The starting design is a minibinder of 89 residues and three helices, modelled against a bacterial GRAM domain-containing protein. It lays its first helix across the target's strands and neighbouring loops, while the second and third helices add contacts on either side. All structures and binding effects described here come from computation, and none has been measured.

Target sequence: MKHEMLPDEKVIDTWTILYETPKGGKYNGKLTVTSKRLLYDAKFDVSSKGLIEEALFIKWGSEDFVVIPKDRIKEVEVAKSFFSKKVVLTLDNGSKHTFNYGMLNIDPVANAIMKK

Starting binder sequence: DDEELFDVFKMGLIRLFVEIDEVYELAKKSDNSEKKLEILEKLAKLVYKFYNVVEKSNDDNIEELEKNFKKLYKEVKEQIEELKEKIKN

Folding the sequences together gives this model.
């Protein structure tokens, strides 16, 4: 966790998960869900391990850190296909934020987002 | 460091899941869809199996794991792109 906690804020869990922005950008990174917020740390820099760059040569946008307060979330939708398990958040301004876990179990992520 | 490298492996494999799903949806609408879907299902199983290996691994075999990851990632990406070309044409 690289972001300072708010008063009475507790970390619930952290996942490595793909984030799809409202504008269609895609990030690889870590989602930390707390009692009050979603904190997304978009990790794109693999240059310290040059050999890995060839395997992950696609650049994943420019944002380092995304904060979504839970009280801005109007709707939480779980969408499941066989190869893609994801949660779609609709915020009070209408923007849609998607966390896509591939074939992995999205339910713990969705539950943490809905938990206080 | 090694924790970041494990994260890179997981990120890459989750990316492959998402790409396989995207091509799967396109393939359902294409000619000879059954064969393409079968290939995509086999790729997803390989990626899932390797993800489980990464989850159970520690620093002891990280160099071997990196080698296997690069091989898997390259092969899966090549087959995904080949299928995209078949659907496009």
């Amino acid at each position: 966790m690289k972001h300072e906690m708010l008063p009475d804020e507790k970390v619930i869990d952290t996942w490595t998960i793909l984030y799809e922005t409202p504008k269609g950008g895609k990030y690889n990174g870590k989602l930390t869900v707390t009692s009050k917020r979603l904190l997304y740390d978009a990790k794109f820099d693999v240059s310290s391990k040059g050999l890995i760059e060839e395997a992950l040569f696609i650049k994943w946008g420019s944002e380092d850190f995304v904060v979504i307060p839970k009280d801005r979330i109007k709707e939480v939708e779980v969408a499941k296909s066989f190869f893609s398990k994801k949660v779609v958040l609709t915020l009070d301004n209408g923007s849609k934020h998607t966390f896509n876990y591939g074939m992995l179990n999205i339910d713990p992520v969705a539950n943490a987002i809905m938990k206080k | 460091d090694d924790e970041e490298l494990f994260d890179v492996f997981k990120m890459g494999l989750i990316r492959l899941f998402v790409e396989i799903d995207e091509v799967y949806e396109l393939a359902k609408k294409s000619d000879n869809s059954e064969k393409k879907l079968e290939i995509l299902e086999k790729l997803a199983k390989l990626v899932y199996k390797f993800y489980n290996v990464v989850e159970k691994s520690n620093d002891d075999n990280i160099e071997e794991l990196e080698k296997n990851f690069k091989k898997l990632y390259k092969e899966v990406k090549e087959q995904i792109e080949e299928l995209k070309e078949k659907i496009k044409n």

On the binder's first helix, Asp7 and Glu22 form salt bridges with target Lys30 and Lys26, and Asp21 hydrogen-bonds to target Ser81. Between them, binder Met11, Ile14 and Phe17 provide nonpolar contacts. Each design below mutates the incumbent, the best binder so far, and is compared with it. Mutations carry forward only when their design becomes the incumbent.

Arg15Leu comes out far behind in the prediction. The binder's arginine, on the first helix, rests against target Ile58, whereas the leucine variant cannot be placed reliably. Leucine would seem a natural partner for isoleucine, so arginine's reach or charge may matter here.

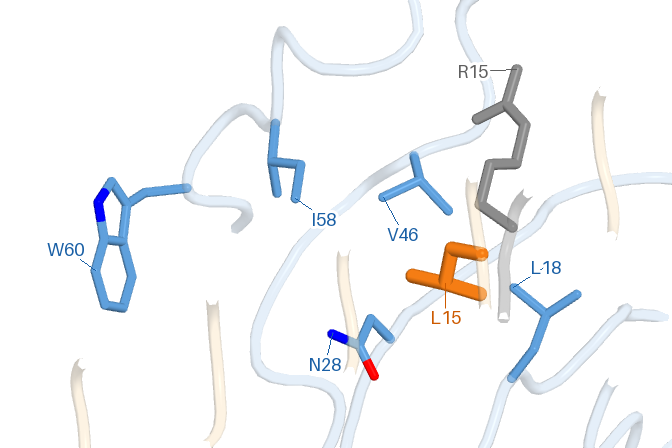
Arg15Leu near target Asn28, Ile58 and Trp60, with the old side chain gray, the new one orange and target residues blue. The close-ups each come from a single predicted structure, whose polar contacts are dashed; the text counts only contacts that most of the models share.

Phe9His/Asp21Leu/Lys77Gly is expected to reduce affinity greatly, and its binding mode is uncertain. Of the replaced residues, only Asp21 steadily touches the target, at Ser81, Phe83 and Ser84. Leucine cannot keep its hydrogen bond, although a glycine in the third helix might also loosen the fold.

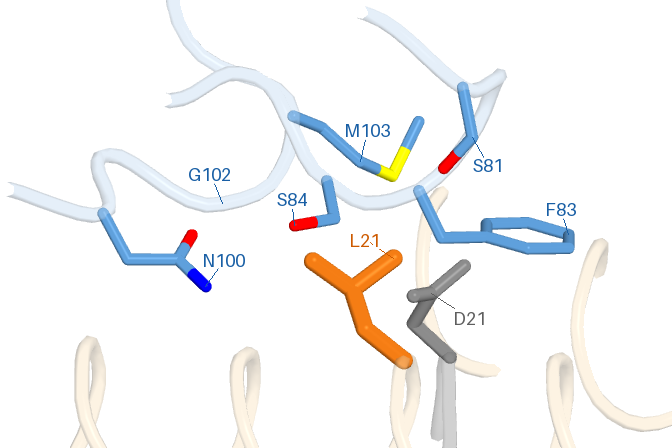
Asp21Leu, overlaid on the earlier pose, beside target Ser81, Phe83 and Ser84.

With Tyr51Arg, predicted affinity decreases sharply and no dependable complex emerges. The tyrosine, on the binder's second helix, lies against target Leu104. A flexible, charged side chain is probably a poor substitute for a ring beside that leucine.

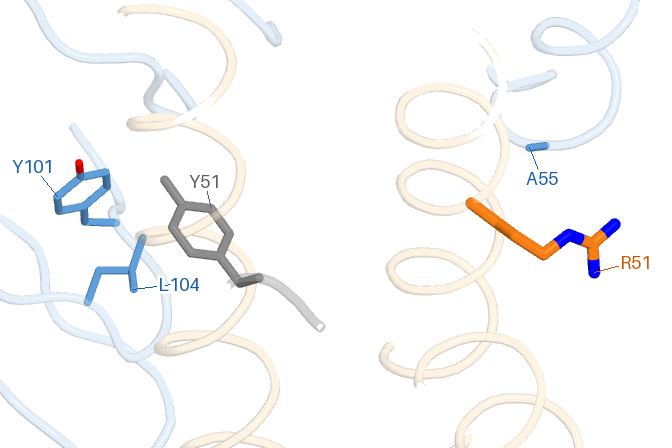
Tyr51Arg, overlaid on the earlier pose, near target Tyr101 and Leu104.

Leu5Val/Phe9Leu/Phe17Tyr scores far below the incumbent, without a settled orientation. Binder Leu5 originally touches target Lys49, and Phe17 covers the target's Gly102, Met103 and Leu104. A hydroxyl may be unwelcome on that nonpolar patch, but the mutations cannot be judged separately.

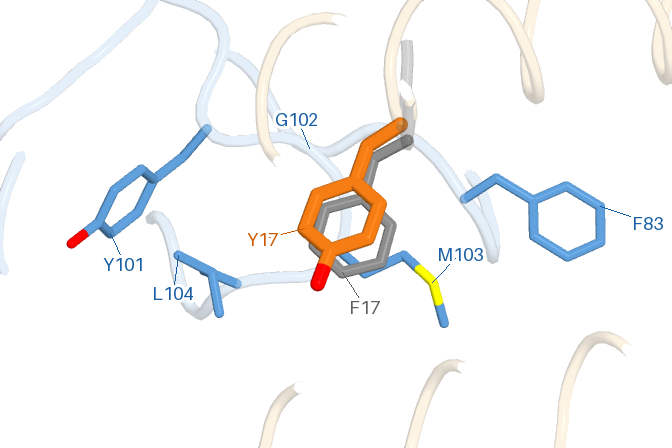
Phe17Tyr alongside target Gly102, Met103 and Leu104.

Asp1Ser/Asp7Glu/Tyr73Val is predicted to weaken binding, and leaves the placement unresolved. Binder Asp1 only grazes the target. The other mutations lengthen the acid paired with target Lys30 and remove a third-helix ring that meets target Ala55 and Leu56, so either could be responsible.

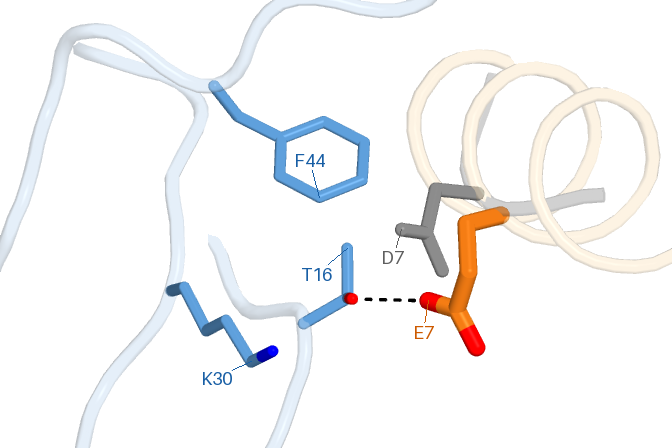
Asp7Glu near target Thr16, Lys30 and Phe44.

Tyr73Lys also comes out behind in the prediction, again with no trustworthy pose. The tyrosine both hydrogen-bonds to the backbone of target Ala55 and leans on Ala55 and Leu56. Lysine, like valine, presumably cannot combine that broad surface with a well-placed donor.

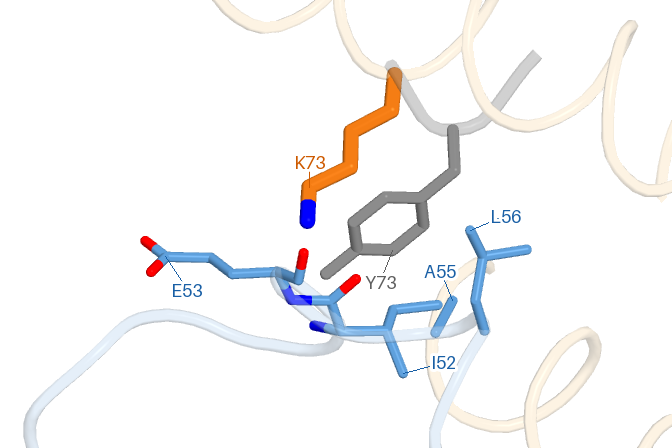
Tyr73Lys beside target Ile52, Ala55 and Leu56.

Met11Asn is expected to reduce affinity severely. The binder's methionine lies over target Thr16, Asn28 and Gly29, while the asparagine variant finds no convincing position. Glycine leaves the strand surface open here, and a short polar amide probably covers it poorly.

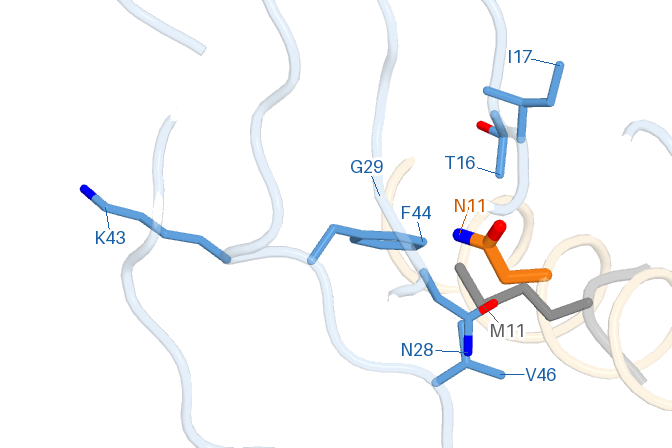
Met11Asn near target Thr16, Asn28, Gly29 and Phe44.

Phe17Trp is predicted to strengthen binding greatly and becomes the incumbent. Tryptophan meets the same target residues as phenylalanine, Gly102, Met103 and Leu104, and its larger ring plausibly covers them more fully. The gain comes even though binder Ile14 loses target Thr16 and Leu104, and binder Tyr48 loses Leu104.

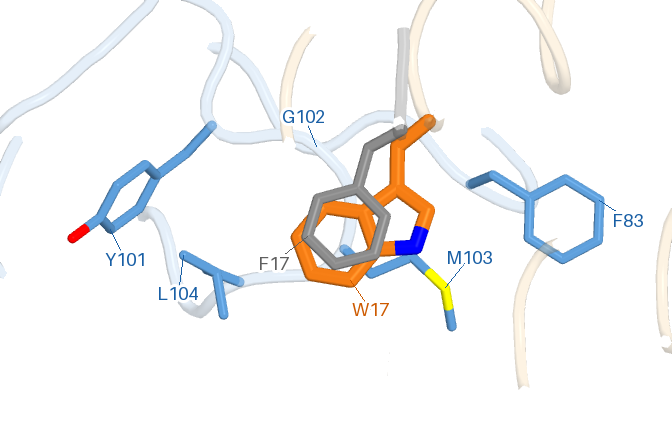
Phe17Trp against target Gly102, Met103 and Leu104.

Asp21Arg scores far below this new incumbent and yields no reliable arrangement. A long cation replaces the short acid that hydrogen-bonds to target Ser81. The target's Ser81 to Ser84 turn appears to prefer a compact hydrogen-bond acceptor.

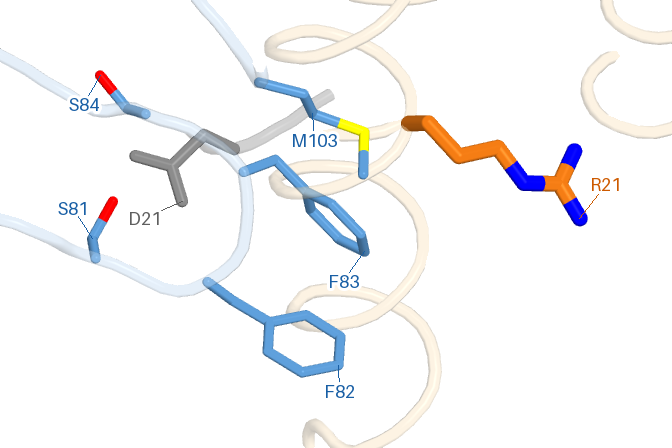
Asp21Arg, overlaid on the earlier pose, beside target Ser81, Phe83 and Ser84.

For Met11Val/Glu22Thr/Tyr51Phe, predicted affinity decreases steeply and the pose is undetermined. The design shortens binder residue 11, which in the incumbent also reaches target Phe44, removes the acid paired with target Lys26, and drops a hydroxyl from the ring beside target Leu104. Their individual costs are unknown.

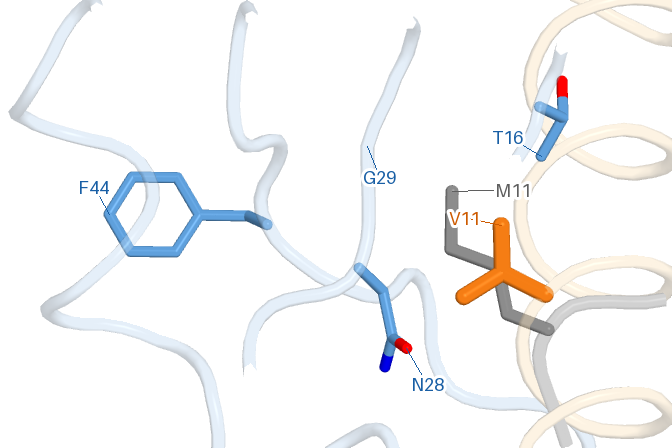
Met11Val near target Thr16, Asn28, Gly29 and Phe44.

Met11Ile/Trp17Phe/Tyr48Met comes out far behind in the prediction. Isoleucine gains target Ile17 and Leu18 but loses Gly29, and phenylalanine loses target Leu104, which binder Met48 and Ile14 now touch. Giving up the tryptophan is a likely cause, given its earlier effect alone, and the new contacts evidently do not compensate.

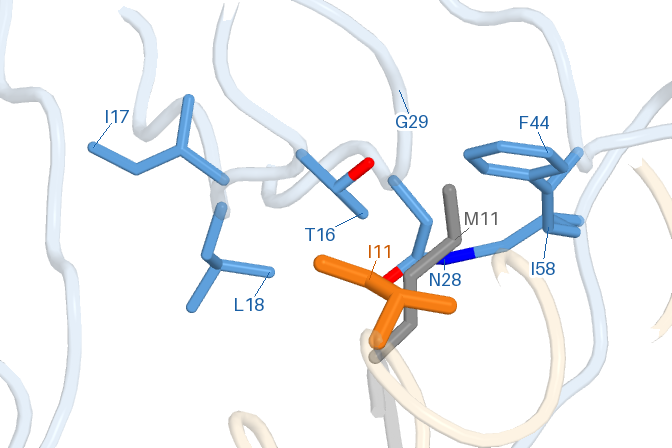
Met11Ile among target Thr16, Ile17, Leu18, Asn28 and Phe44.

Tyr24Phe leaves predicted affinity essentially unchanged, and the incumbent stays. This first-helix ring keeps target Phe83 but loses Phe82, while binder Val8 loses target Phe44. The hydroxyl therefore seems to contribute little.

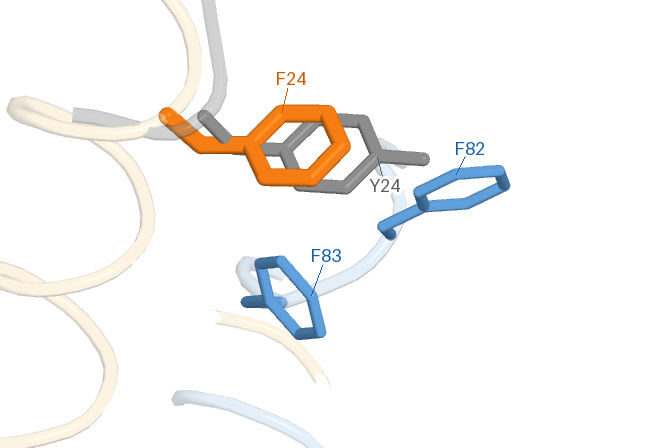
Tyr24Phe beside target Phe82 and Phe83.

Met11Leu is expected to enhance affinity and is carried forward. Leucine retains target Thr16, Asn28 and Phe44 and exchanges Gly29 for Ile17. Nearby, binder Asp7 settles against target Thr16 and binder Ile14 against target Leu18. Leucine may fit this surface with less flexibility than methionine, while branching farther from the backbone than valine or isoleucine.

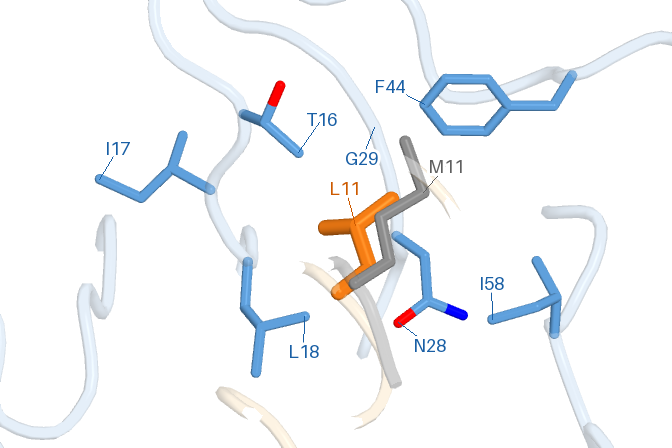
Met11Leu among target Thr16, Ile17, Asn28 and Phe44.

Asp7Glu/Val18Ala/Glu66Lys is predicted to weaken binding markedly, and the binder shifts. Asp7 holds a hydrogen bond to target Thr16, a salt bridge to Lys30 and contact with Phe44, whereas glutamate merely brushes Thr16. Binder residue 18 remains peripheral, and residue 66, on the third helix, loses target Leu51. The disrupted aspartate network is a plausible cause, though it is not isolated.

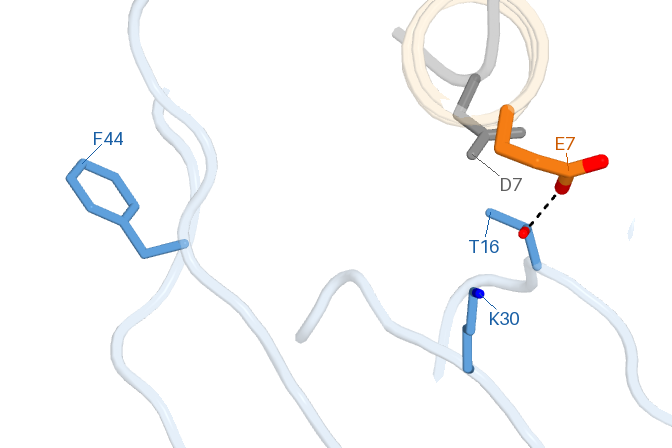
Asp7Glu with target Thr16, Lys30 and Phe44.

Val8Ile/Ile14Leu/Leu37Lys scores above the incumbent and replaces it. Binder Val8 only skims target Val46, whereas the larger isoleucine engages both Val46 and Lys49. Binder Leu14 keeps target Leu18 and Tyr101 and trades Leu104 for Ile17, and residue 37 has no steady target contact in either form. Binder Glu4 also gains target Phe44, and binder Tyr73 gains target Ile52. Better nonpolar fit may explain the improvement, but the credit belongs to the set.

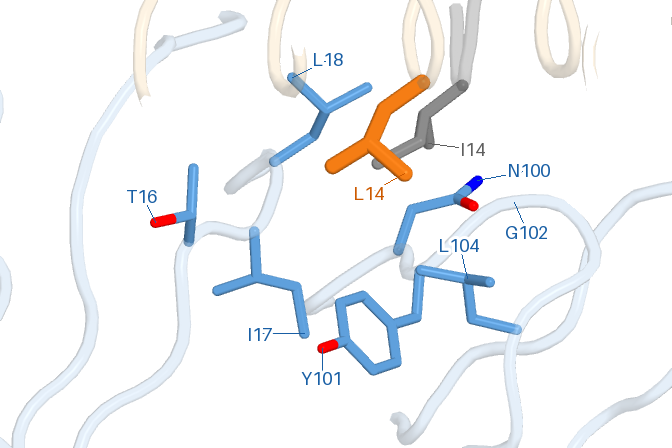
Ile14Leu near target Ile17, Leu18, Tyr101 and Leu104.

With Leu11Met/Trp17Met/Glu41Gln, predicted affinity decreases greatly. The new side chains keep their predecessors' target partners, and Met11 even adds target Lys43 and a backbone hydrogen bond to Asn28. However, binder Asp7 loses its hydrogen bond to target Thr16, and binder Glu4 and Asp7 leave target Phe44. Methionine at position 17 probably also covers less surface than tryptophan.

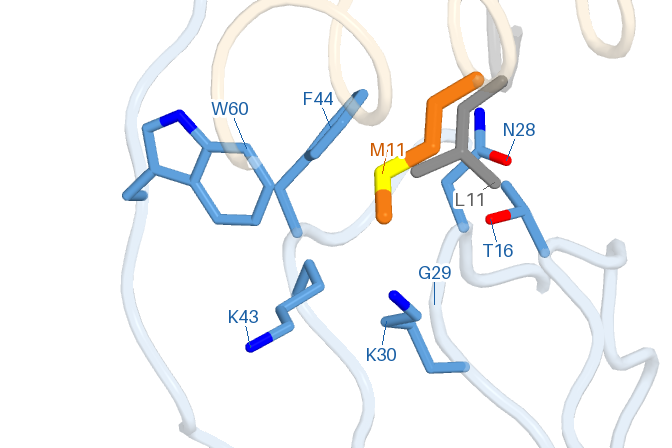
Leu11Met near target Thr16, Asn28, Lys43 and Phe44.

Glu41Ser comes out far behind in the prediction. The second-helix glutamate lies against target Phe83, which serine no longer holds. The binder shifts, and its distant Glu4 and Asp7 lose target Phe44, suggesting that a long side chain here helps seat the whole bundle.

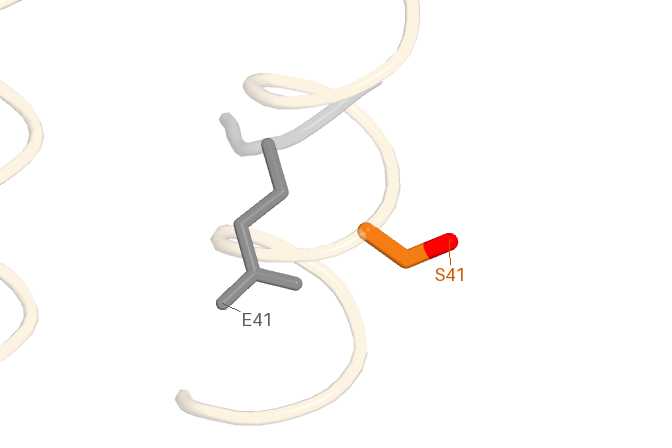
Glu41Ser, with the old binder overlaid on the new pose and no target residue near enough to draw.

Asp21Glu is expected to reduce affinity drastically. Aspartate hydrogen-bonds to target Ser81 and the Phe83 backbone, while glutamate keeps no steady contact. The binder moves, its Tyr24 leaving target Phe82 and its Lys70 leaving target Leu51. Because the charge is unchanged, the site seems to depend on aspartate's exact length.

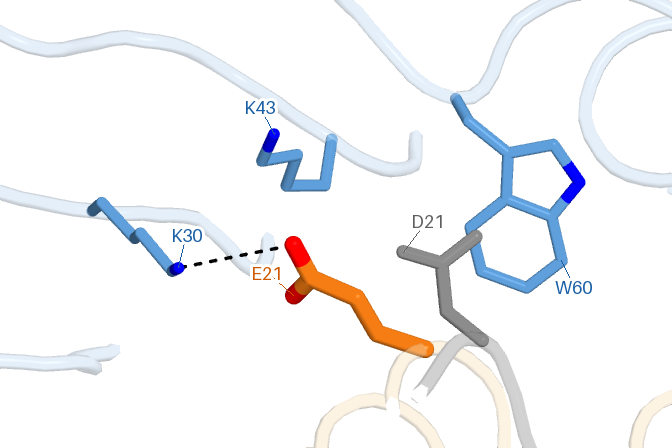
Asp21Glu, with the old binder overlaid on the new pose, near target Lys30, Lys43 and Trp60.

Lys10Thr/Ala44Asp/Lys70Arg scores far below the incumbent, with no credible placement. Binder Lys10 scarcely reaches target Thr16, Ala44 sits against target Phe83, and Lys70 lies along target Leu51. Pressing a carboxylate against the phenyl ring is the most suspect change, although the others may contribute.

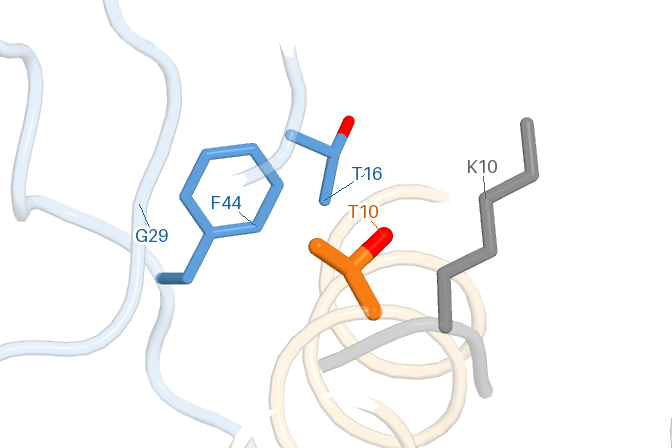
Lys10Thr, overlaid on the earlier pose, near target Thr16, Gly29 and Phe44.

The best design overall is thus Val8Ile/Met11Leu/Ile14Leu/Phe17Trp/Leu37Lys relative to the start. It comes out far ahead of the starting binder in the prediction, and its interface is modelled with confidence.

Final binder sequence: DDEELFDIFKLGLLRLWVEIDEVYELAKKSDNSEKKKEILEKLAKLVYKFYNVVEKSNDDNIEELEKNFKKLYKEVKEQIEELKEKIKN

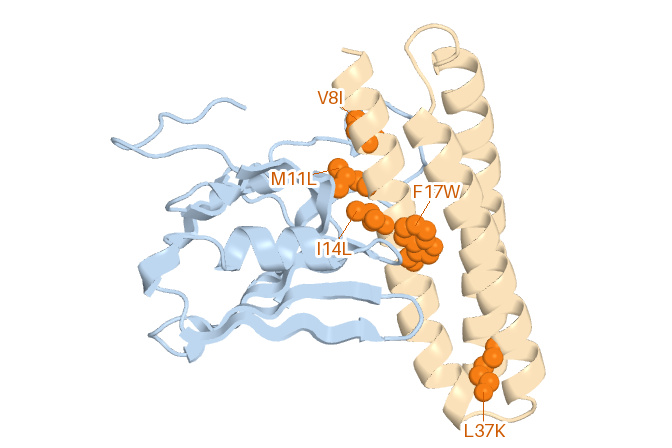
The final complex, with the target pale blue, the binder pale orange and side chains that differ from the start as orange spheres.

The predictions favor a binder whose first helix presents a well-fitted nonpolar face. The strongest evidence is for tryptophan at binder position 17, over target Gly102 to Leu104, and leucine at position 11, over target Thr16, Asn28 and Phe44. Binder Ile8 and Leu14 extend this face, though they are supported only as a set with Lys37. Short acids flank it, with binder Asp21 at the target's Ser81 turn and, less directly established, Asp7 at target Thr16 and Lys30.

Around these anchors, the predictions favor keeping binder Arg15, which ends up against target Leu56 and Trp60, and the rings of Tyr51 and Tyr73, beside target Leu104 and Ile52. Target Phe83 is best surrounded by binder Glu41, a small Ala44 and either tyrosine or phenylalanine at position 24. The changes to avoid are a small polar residue at binder position 11 or 41, a smaller side chain in place of Trp17, leucine at 15, a cation at 51 or 73, and replacement of Asp21, even by glutamate.